# An antibody Fv against 5-hydroxyisourate hydrolase

The target was 5-hydroxyisourate hydrolase from Teleostei.

Target sequence: MSASRLRQLKSQILPDNKLTAMAGSPSPLTTHVLNTAMGVPGSNMALSLYQQDPSTNTWNLITTGTTNDDGRCPGLIAKESFTSGVYKMHFETAQYWASLGETCFYPYVEIVFTINDPGQKYHIPLLLSRFSYSTYRGS

Starting Fv, numbered sequentially along each chain: VH: EVQLVESGAEVKKPGSSVKVSCKASGGSFLSSEISWVRQAPGQGLEWMGRIIPRLNKIRYAQKFQGRVTITADESTSTAYMELSSLRSEDTAVYYCARRVYDPFFSGMDYWGQGTTVTVSS VL: QSALTQPASVSGSLGQSVTISCTGTSSDMTEDGPVSWYQQHPGKAPNLMIYDDNRAPGVSNRFSGSKSGNTASLTISGLQAEDEADYYCSSRNDNSLDVFGGGTKLTVL

Predicted structure:
Amino acid sequence: MSASRLRQLKSQILPDNKLTAMAGSPSPLTTHVLNTAMGVPGSNMALSLYQQDPSTNTWNLITTGTTNDDGRCPGLIAKESFTSGVYKMHFETAQYWASLGETCFYPYVEIVFTINDPGQKYHIPLLLSRFSYSTYRGS
Amino acid sequence: EVQLVESGAEVKKPGSSVKVSCKASGGSFLSSEISWVRQAPGQGLEWMGRIIPRLNKIRYAQKFQGRVTITADESTSTAYMELSSLRSEDTAVYYCARRVYDPFFSGMDYWGQGTTVTVSS
Amino acid sequence: QSALTQPASVSGSLGQSVTISCTGTSSDMTEDGPVSWYQQHPGKAPNLMIYDDNRAPGVSNRFSGSKSGNTASLTISGLQAEDEADYYCSSRNDNSLDVFGGGTKLTVL
Repeated sequence: MSASRLRQLKSQILPDNKLTAMAGSPSPLTTHVLNTAMGVPGSNMALSLYQQDPSTNTWNLITTGTTNDDGRCPGLIAKESFTSGVYKMHFETAQYWASLGETCFYPYVEIVFTINDPGQKYHIPLLLSRFSYSTYRGS
Repeated sequence: EVQLVESGAEVKKPGSSVKVSCKASGGSFLSSEISWVRQAPGQGLEWMGRIIPRLNKIRYAQKFQGRVTITADESTSTAYMELSSLRSEDTAVYYCARRVYDPFFSGMDYWGQGTTVTVSS
Repeated sequence: QSALTQPASVSGSLGQSVTISCTGTSSDMTEDGPVSWYQQHPGKAPNLMIYDDNRAPGVSNRFSGSKSGNTASLTISGLQAEDEADYYCSSRNDNSLDVFGGGTKLTVL
């Protein structure tokens, strides 16, 4: 069996395995964008998750995504990949507000946080208006 | 006080359409999500779709895609659900229900009294 | 069928406790997705009882909700006659569509 056919079979057998497994496995890290100015979910907002390399202090991209209709982004990181360390979540807030015909004081928002116990669950929401934002640690 | 008032009962022939209204009062219509949920006699609750009126953002359950149209009129604080190509299986009570958004999702906290739609020849 | 699985019926004696389960696939009951519970008496519209693990305003502390994995639970302690009703769970699936359980008829003996 050729390498090309093996890749095709792996795609057919496993193409949804990572996405389905991520959606089916408890996610250790979640987010939720709420547009507090309008009282609606912050839907269709682009975001990125990074983990800091402790030896170089550079940011390694873990995933990119877009918030769904609820303002959530499932599947940010697999439990198996979730280790202690420093993480950053980057939100494209100006692009979000531009899609609504508005400006935002923040061209983007970054939330930087430390995970000491990767066995626990963490919820890091973004509550956003055009001129302020807040976050908190939930579970 | 938040209140959802639905339009009156309807008797329809197969193949026709029905349009049910849901007028909201006592709360912010624009800060709400309005869902439509039906219940056939002796059966459970079935979600049909929703609208976020401020964004005019609409979602439909797959089963009703192509037959259901949900709209809202901001000036009258009224949501509408139209179901076309009616058949006897569409005989049900049709509810509208409201959800507001906060730091985490709440449920549908206010419901209309329901609109009975009967489809018979 | 219903995207969320509930027992068709449960029963309990006055003053006892019952638990109603609600189980979905990981697609239909996501980790961070809220689960809500509704009570419906015959001929009436549903009433919100629980959203996530919070009671709706005016709901007795005899009602509590919890979620573990893909299973949510509604627990009713100190059963009273008026608790006899149909109970529905609901969640938002991974396509941002709402889904309901098939409903559970609670009988108070």

All structures and effects described here were predicted rather than measured, and real binding may differ.

## CDR-L1 and CDR-H2

The first candidate carried L:D32L in CDR-L1 (L: and H: mark the binder's light and heavy chains, and target residues have no prefix). The aspartate had rested against T30 and held R72 through a salt bridge and a backbone hydrogen bond. Compared with the starting design, the mutation produced looser predicted binding. The variant could not be placed reliably on the target, possibly because leucine had no charge to pair with R72.

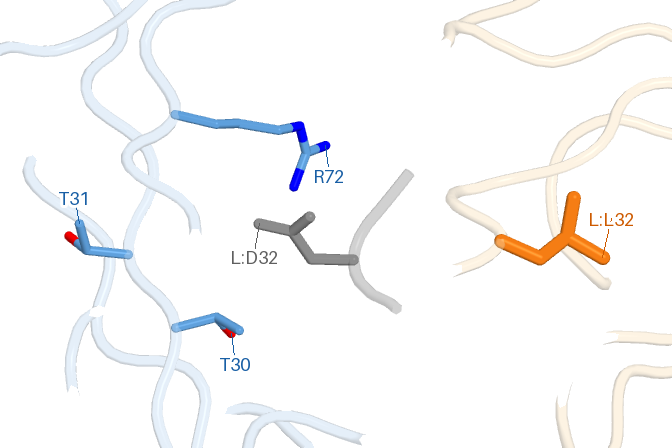
L:D32L is overlaid on the earlier pose near T30, T31 and R72, with the old side chain gray, the new one orange and target residues blue. Throughout, dashed lines are the polar contacts of just the one model drawn; the text counts only contacts that most of the models share.

H:K57V replaced a CDR-H2 lysine that had formed a hydrogen bond with S43 and a salt bridge with D69. With this mutation, predicted binding went down. No dependable complex emerged, and a short, nonpolar valine could have supplied neither interaction with these target loops.

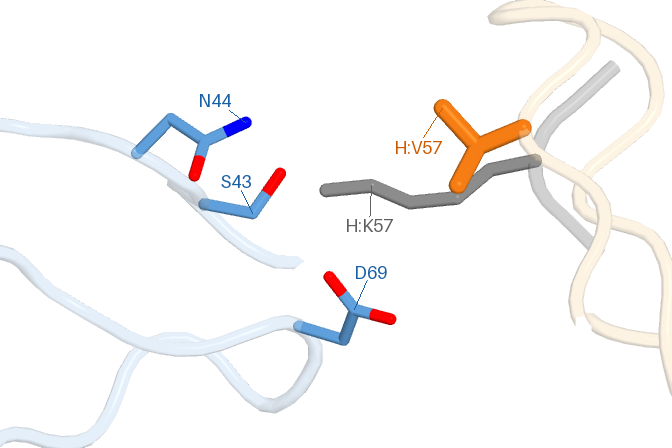
H:K57V is shown with target residues S43, N44 and D69.

H:I52L, also in CDR-H2, altered an isoleucine that had lain against P41 on a target strand. Introduced into the starting design, it improved modelled binding, and this candidate became the current lead. The binder shifted so that the leucine met V40, H:L55 left V40, and H:Y101 reached D70. Moving the side chain's branch point away from the backbone may have allowed a better fit against this nonpolar surface.

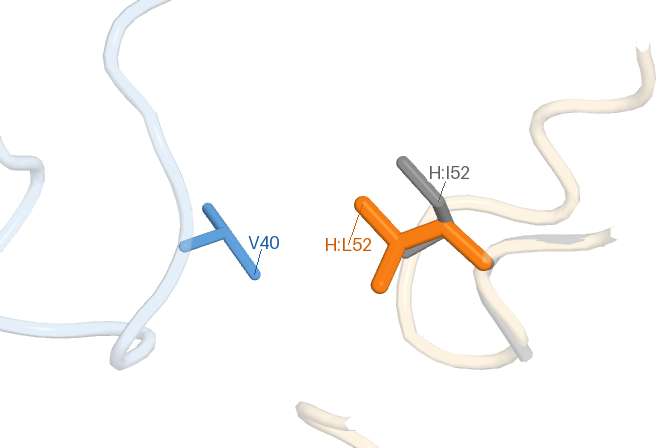
H:I52L is shown beside target V40, with the old binder overlaid on the new pose.

## CDR-L3 and the surrounding surface

In CDR-L3, L:S96Q lengthened a serine that had touched D69. Given this mutation, the model expected improved binding, and the glutamine was carried forward. In an adjusted pose, it lay against both N68 and D69 and formed a hydrogen bond to the backbone of D69. Its extra length probably brought a neutral amide within reach of a partner that serine had not engaged.

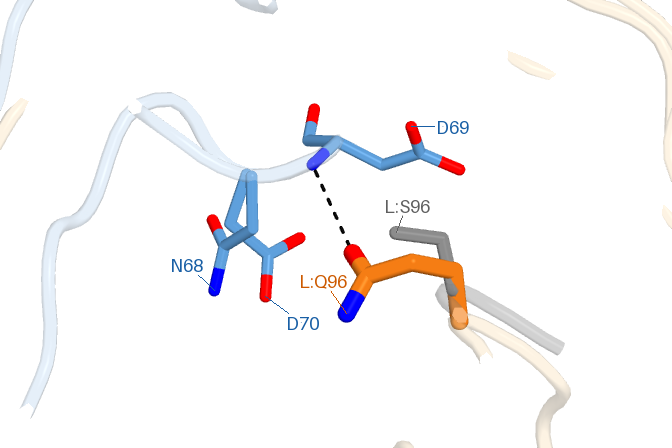
L:S96Q is shown with target residues N68, D69 and D70.

H:S31D put a negative charge in CDR-H1, where serine had sat against G39. The mutation was expected to weaken binding and was set aside. The aspartate only grazed M38 and G39. As the binder moved, H:R54 lost V40, although H:P103 gained L127 and L:P34 gained R72. A carboxylate may have been poorly suited to this uncharged patch.

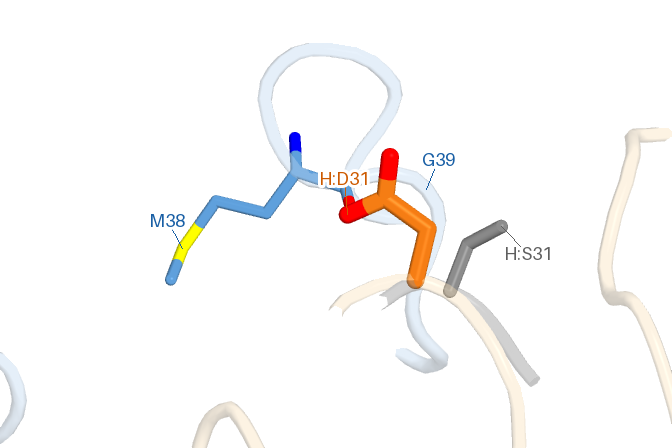
H:S31D is shown with target residues M38 and G39.

L:Q96R exchanged the glutamine that had contacted N68 and D69 and bonded to the latter's backbone. With arginine there, the complex was predicted to be far less stable than that of the current lead. No convincing pose was found. Although D69 and D70 offered negative charge nearby, arginine may have been too bulky, or too close to the binder's other basic residues around that loop.

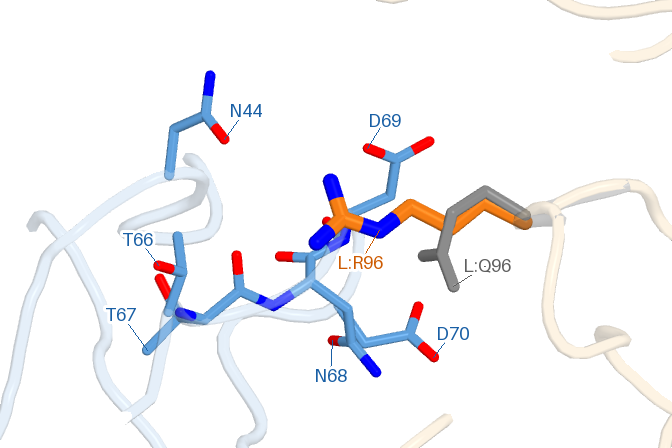
L:Q96R is overlaid on the earlier pose among target residues N44, T66, T67, N68, D69 and D70.

H:F104Y added a hydroxyl to a CDR-H3 ring that had leaned on Y136. It produced predicted binding roughly equivalent to that of the current lead, which kept its phenylalanine. The tyrosine also rested on Y136, suggesting that the hydroxyl added little to the ring's contact.

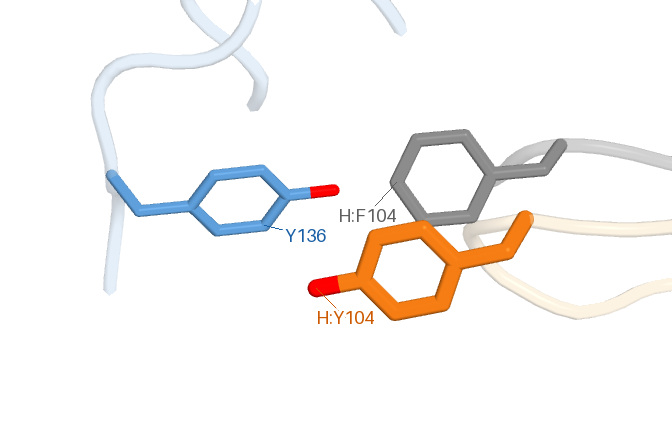
H:F104Y is shown beside target Y136.

The next candidate combined H:L52G, L:D94S and L:Q96G. The leucine had touched V40 and the glutamine had engaged N68 and D69, whereas the CDR-L3 aspartate had no consistent partner. When all three were changed, predicted binding fell sharply, and the binder's position became uncertain. The glycines removed two side chains that had each helped earlier and may also have loosened their loops, but the loss could not be assigned to one mutation.

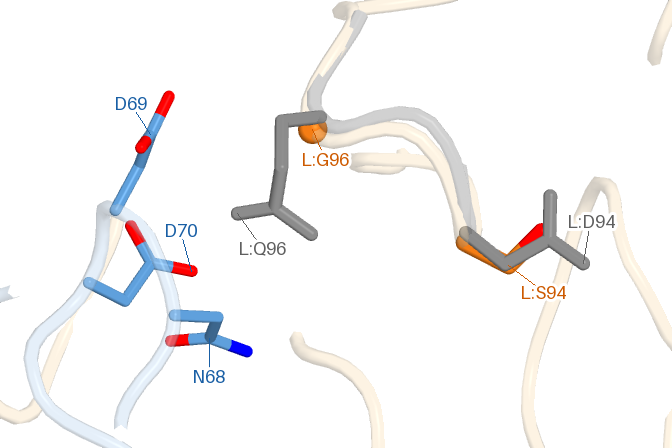
L:Q96G and L:D94S are overlaid on the earlier pose near target residues N68, D69 and D70.

L:Y51Q changed a framework tyrosine that had made no lasting contact with the target. Introduced into the current lead, it had essentially no effect on modelled binding and was not kept. The pose moved and L:D32 gained contact with P74, but the glutamine also lacked a partner, which probably explained the tolerance.

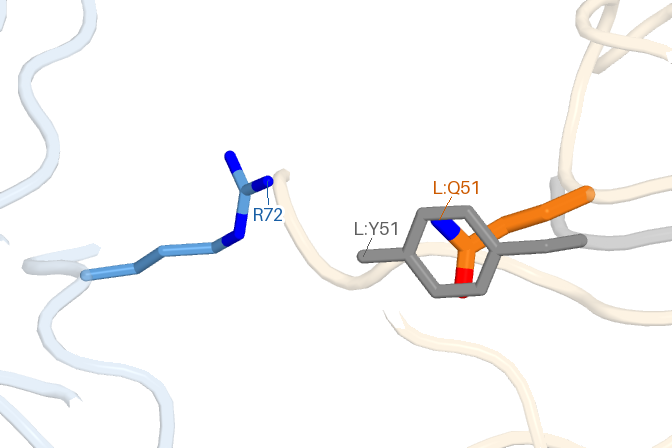
L:Y51Q is shown with target R72.

## CDR-H3 and the target surface from L34 to P41

H:S32L in CDR-H1 came together with H:D102S and H:F105L in CDR-H3. Of the old residues, the aspartate had brushed H32 and L34 of the target, and the others had no regular contact. Given these mutations, the model expected binding to be about unaltered, so the current lead stood.

Neither leucine engaged the target, and the serine only skimmed L34. In the shifted pose, H:S31 left G39 and bonded to the backbone of M38, while H:R54 lost its own bond there and its contact with V40. H:P103 reached L127 and L:P34 reached R72, so gains and losses may have cancelled.

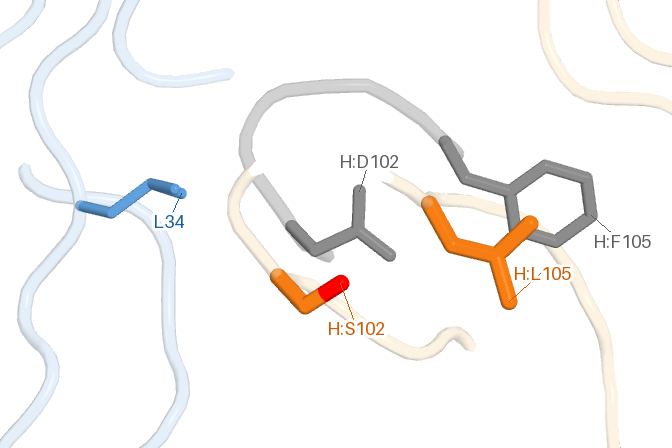
H:D102S and H:F105L are shown with target L34.

Another candidate joined H:R54I in CDR-H2 with H:Y101V and H:D102Y in CDR-H3. The arginine had lain against M38 and V40 and bonded to the M38 backbone, the tyrosine had touched P41 and D70, and the aspartate had only grazed target H32 and L34. The combination was expected to improve binding, and it became the current lead.

H:I54 kept contact with M38 and H:V101 with P41, while H:Y102 spread across L34, T36, G39 and V40. The binder shifted, giving H:R99 a salt bridge with D70 but bringing the like-charged H:E33 near that residue. H:S31 lost G39, and H:P103 lost L34. Covering a largely nonpolar patch with an aromatic ring was a plausible source of the gain, though none of the three mutations was tested alone.

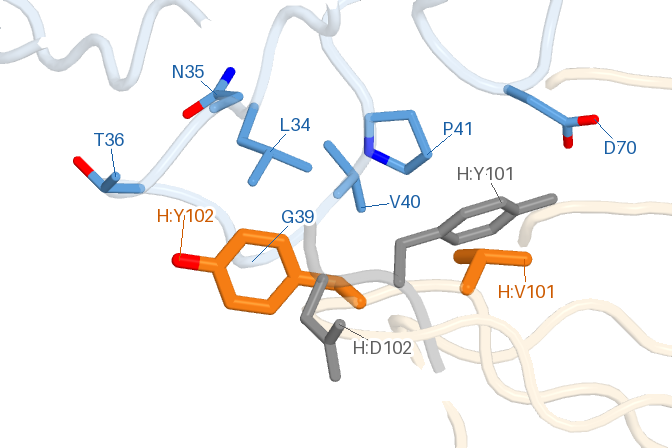
H:D102Y and H:Y101V are shown with target residues L34, N35, T36, G39, V40, P41 and D70.

H:Y102D was then combined with L:N93D and L:Q96M. The tyrosine had covered L34, T36, G39 and V40, the CDR-L3 asparagine had no steady partner, and the glutamine had held N68 and D69. With these mutations, the complex was predicted to be far less stable.

H:D102 and L:D93 made no lasting contacts, and L:M96 touched N68, D69 and D70 without the backbone hydrogen bond. In the altered pose, H:P103 regained L34, but H:L55 lost M38 and H:R99 lost its salt bridge. Removal of the ring and of the glutamine's amide could both have contributed, as could added negative charge near an acidic site.

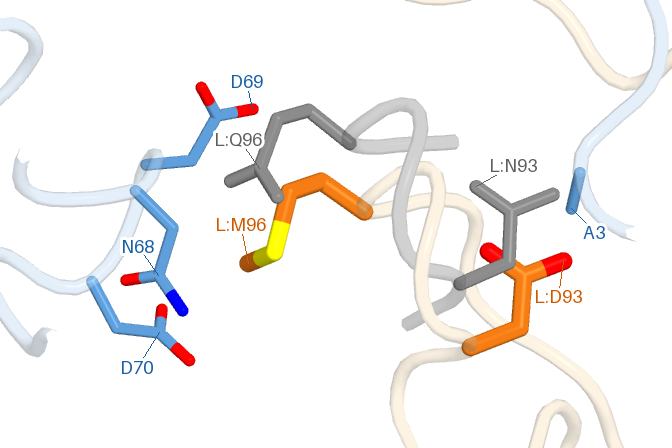
L:Q96M and L:N93D are shown with target residues A3, N68, D69 and D70.

## Around target D69 and D70

H:K57F put an aromatic ring in place of the lysine that had linked S43 and D69. Compared with the current lead, it produced far looser predicted binding, with no well-defined pose. Since both valine and phenylalanine had fared poorly here, the missing charge and hydrogen bond seemed a likelier cause than size.

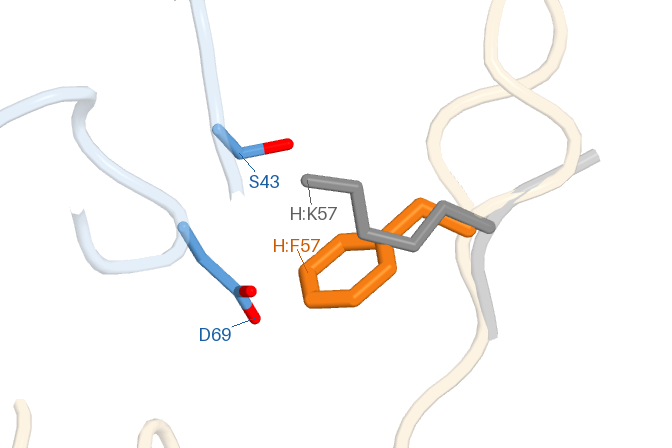
H:K57F is overlaid on the earlier pose beside target residues S43 and D69.

H:K57S, H:Y102N and L:R92N together replaced that same lysine, the tyrosine over the L34 patch, and a CDR-L3 arginine that had paired with D70. With these changes, computed binding dropped steeply. The model could not settle on an arrangement. The smaller, neutral side chains presumably could not replace the salt bridges or the ring's coverage, although their separate costs remained unknown.

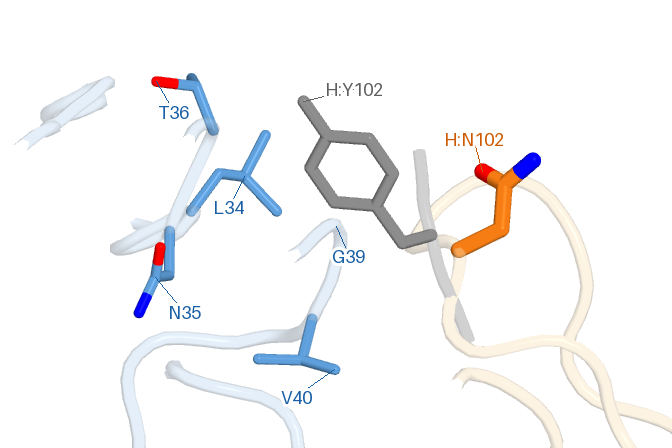
H:Y102N is overlaid on the earlier pose with target residues L34, N35, T36, G39 and V40.

The next combination was H:I54L, H:R59H and L:R92Q. The isoleucine had touched M38, while H:R59 in CDR-H2 and L:R92 had formed salt bridges with D69 and D70, respectively. Introduced together, the mutations greatly impaired predicted binding and left no trustworthy pose. Losing both arginines seemed a likelier cause than the conservative exchange at H:I54, but the candidate did not separate these effects.

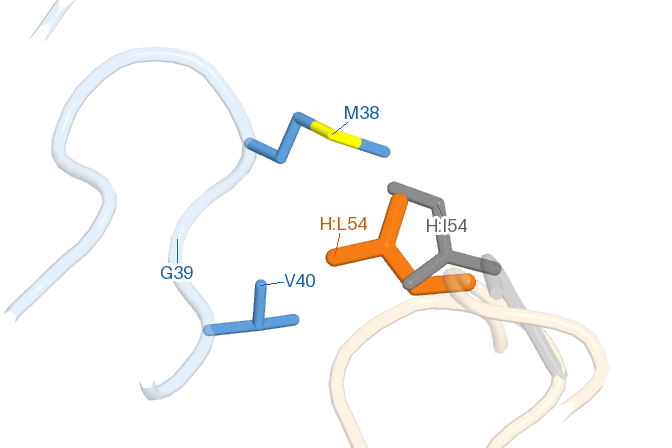
H:I54L is overlaid on the earlier pose with target residues M38, G39 and V40.

H:R99N in CDR-H3 was accompanied by L:E31W and L:P34H in CDR-L1. The arginine had paired with D70, the glutamate had touched P26 and hydrogen-bonded to S27, and the proline had just brushed D70. The set was expected to weaken binding and was not adopted. H:N99 had no stable contact, and L:H34 only grazed D70 and R72. L:W31 lay along G24, S25, P26 and S27 and bonded to the S25 backbone, but this broader contact apparently did not offset the other changes, including the lost salt bridge.

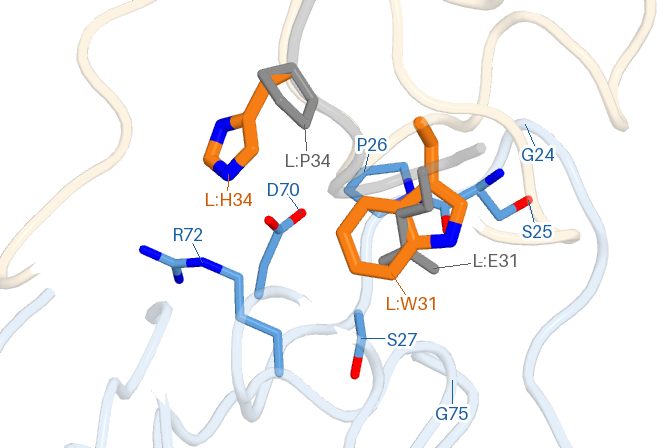
L:E31W and L:P34H are shown with target residues G24, S25, P26, S27, D70, R72 and G75.

## The interface as a whole

The best design of the series carried H:I52L, H:R54I, H:Y101V, H:D102Y and L:S96Q. It was predicted to bind far better than the starting Fv, and its interface was modelled with confidence.

Final Fv: VH: EVQLVESGAEVKKPGSSVKVSCKASGGSFLSSEISWVRQAPGQGLEWMGRILPILNKIRYAQKFQGRVTITADESTSTAYMELSSLRSEDTAVYYCARRVVYPFFSGMDYWGQGTTVTVSS VL: QSALTQPASVSGSLGQSVTISCTGTSSDMTEDGPVSWYQQHPGKAPNLMIYDDNRAPGVSNRFSGSKSGNTASLTISGLQAEDEADYYCSSRNDNQLDVFGGGTKLTVL

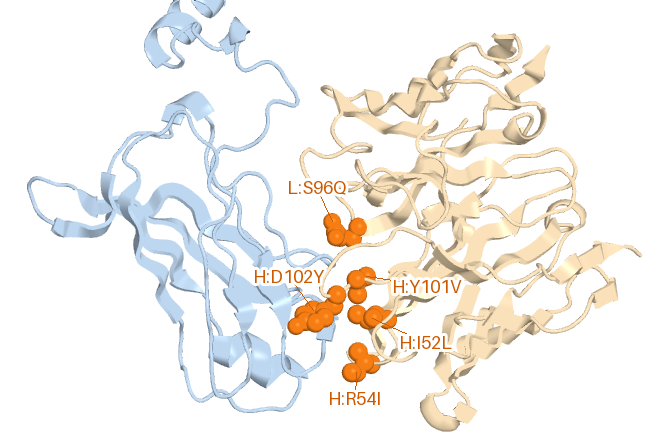
The whole final complex is shown with the target pale blue, the binder pale orange and the side chains that differ from the start as orange spheres.

The predictions favored positive charge around the target's acidic loop, with H:R50, H:K57 and H:R59 facing D69, and H:R99 and L:R92 facing D70. Of these, only H:K57 was tested alone. At L:96, a neutral glutamine that reached the D69 backbone was preferred to both serine and arginine.

On the surface from L34 to P41, the predictions favored nonpolar and aromatic contact: leucine at H:52 against V40 and, as a group, isoleucine at H:54 against M38, valine at H:101 against P41 and tyrosine at H:102 across the patch. H:L55 added contact with M38, while L:E31 met P26 and S27, and L:D32 met P74. The substitutions tried at H:32, H:104, H:105 and L:51 made little net difference.

The changes to avoid, by these predictions, were nonpolar replacements for H:K57, leucine at L:32, aspartate at H:31, arginine at L:96, and combinations that removed the basic partners of D69 and D70 or stripped the contacting side chains from H:52, H:102 and L:96.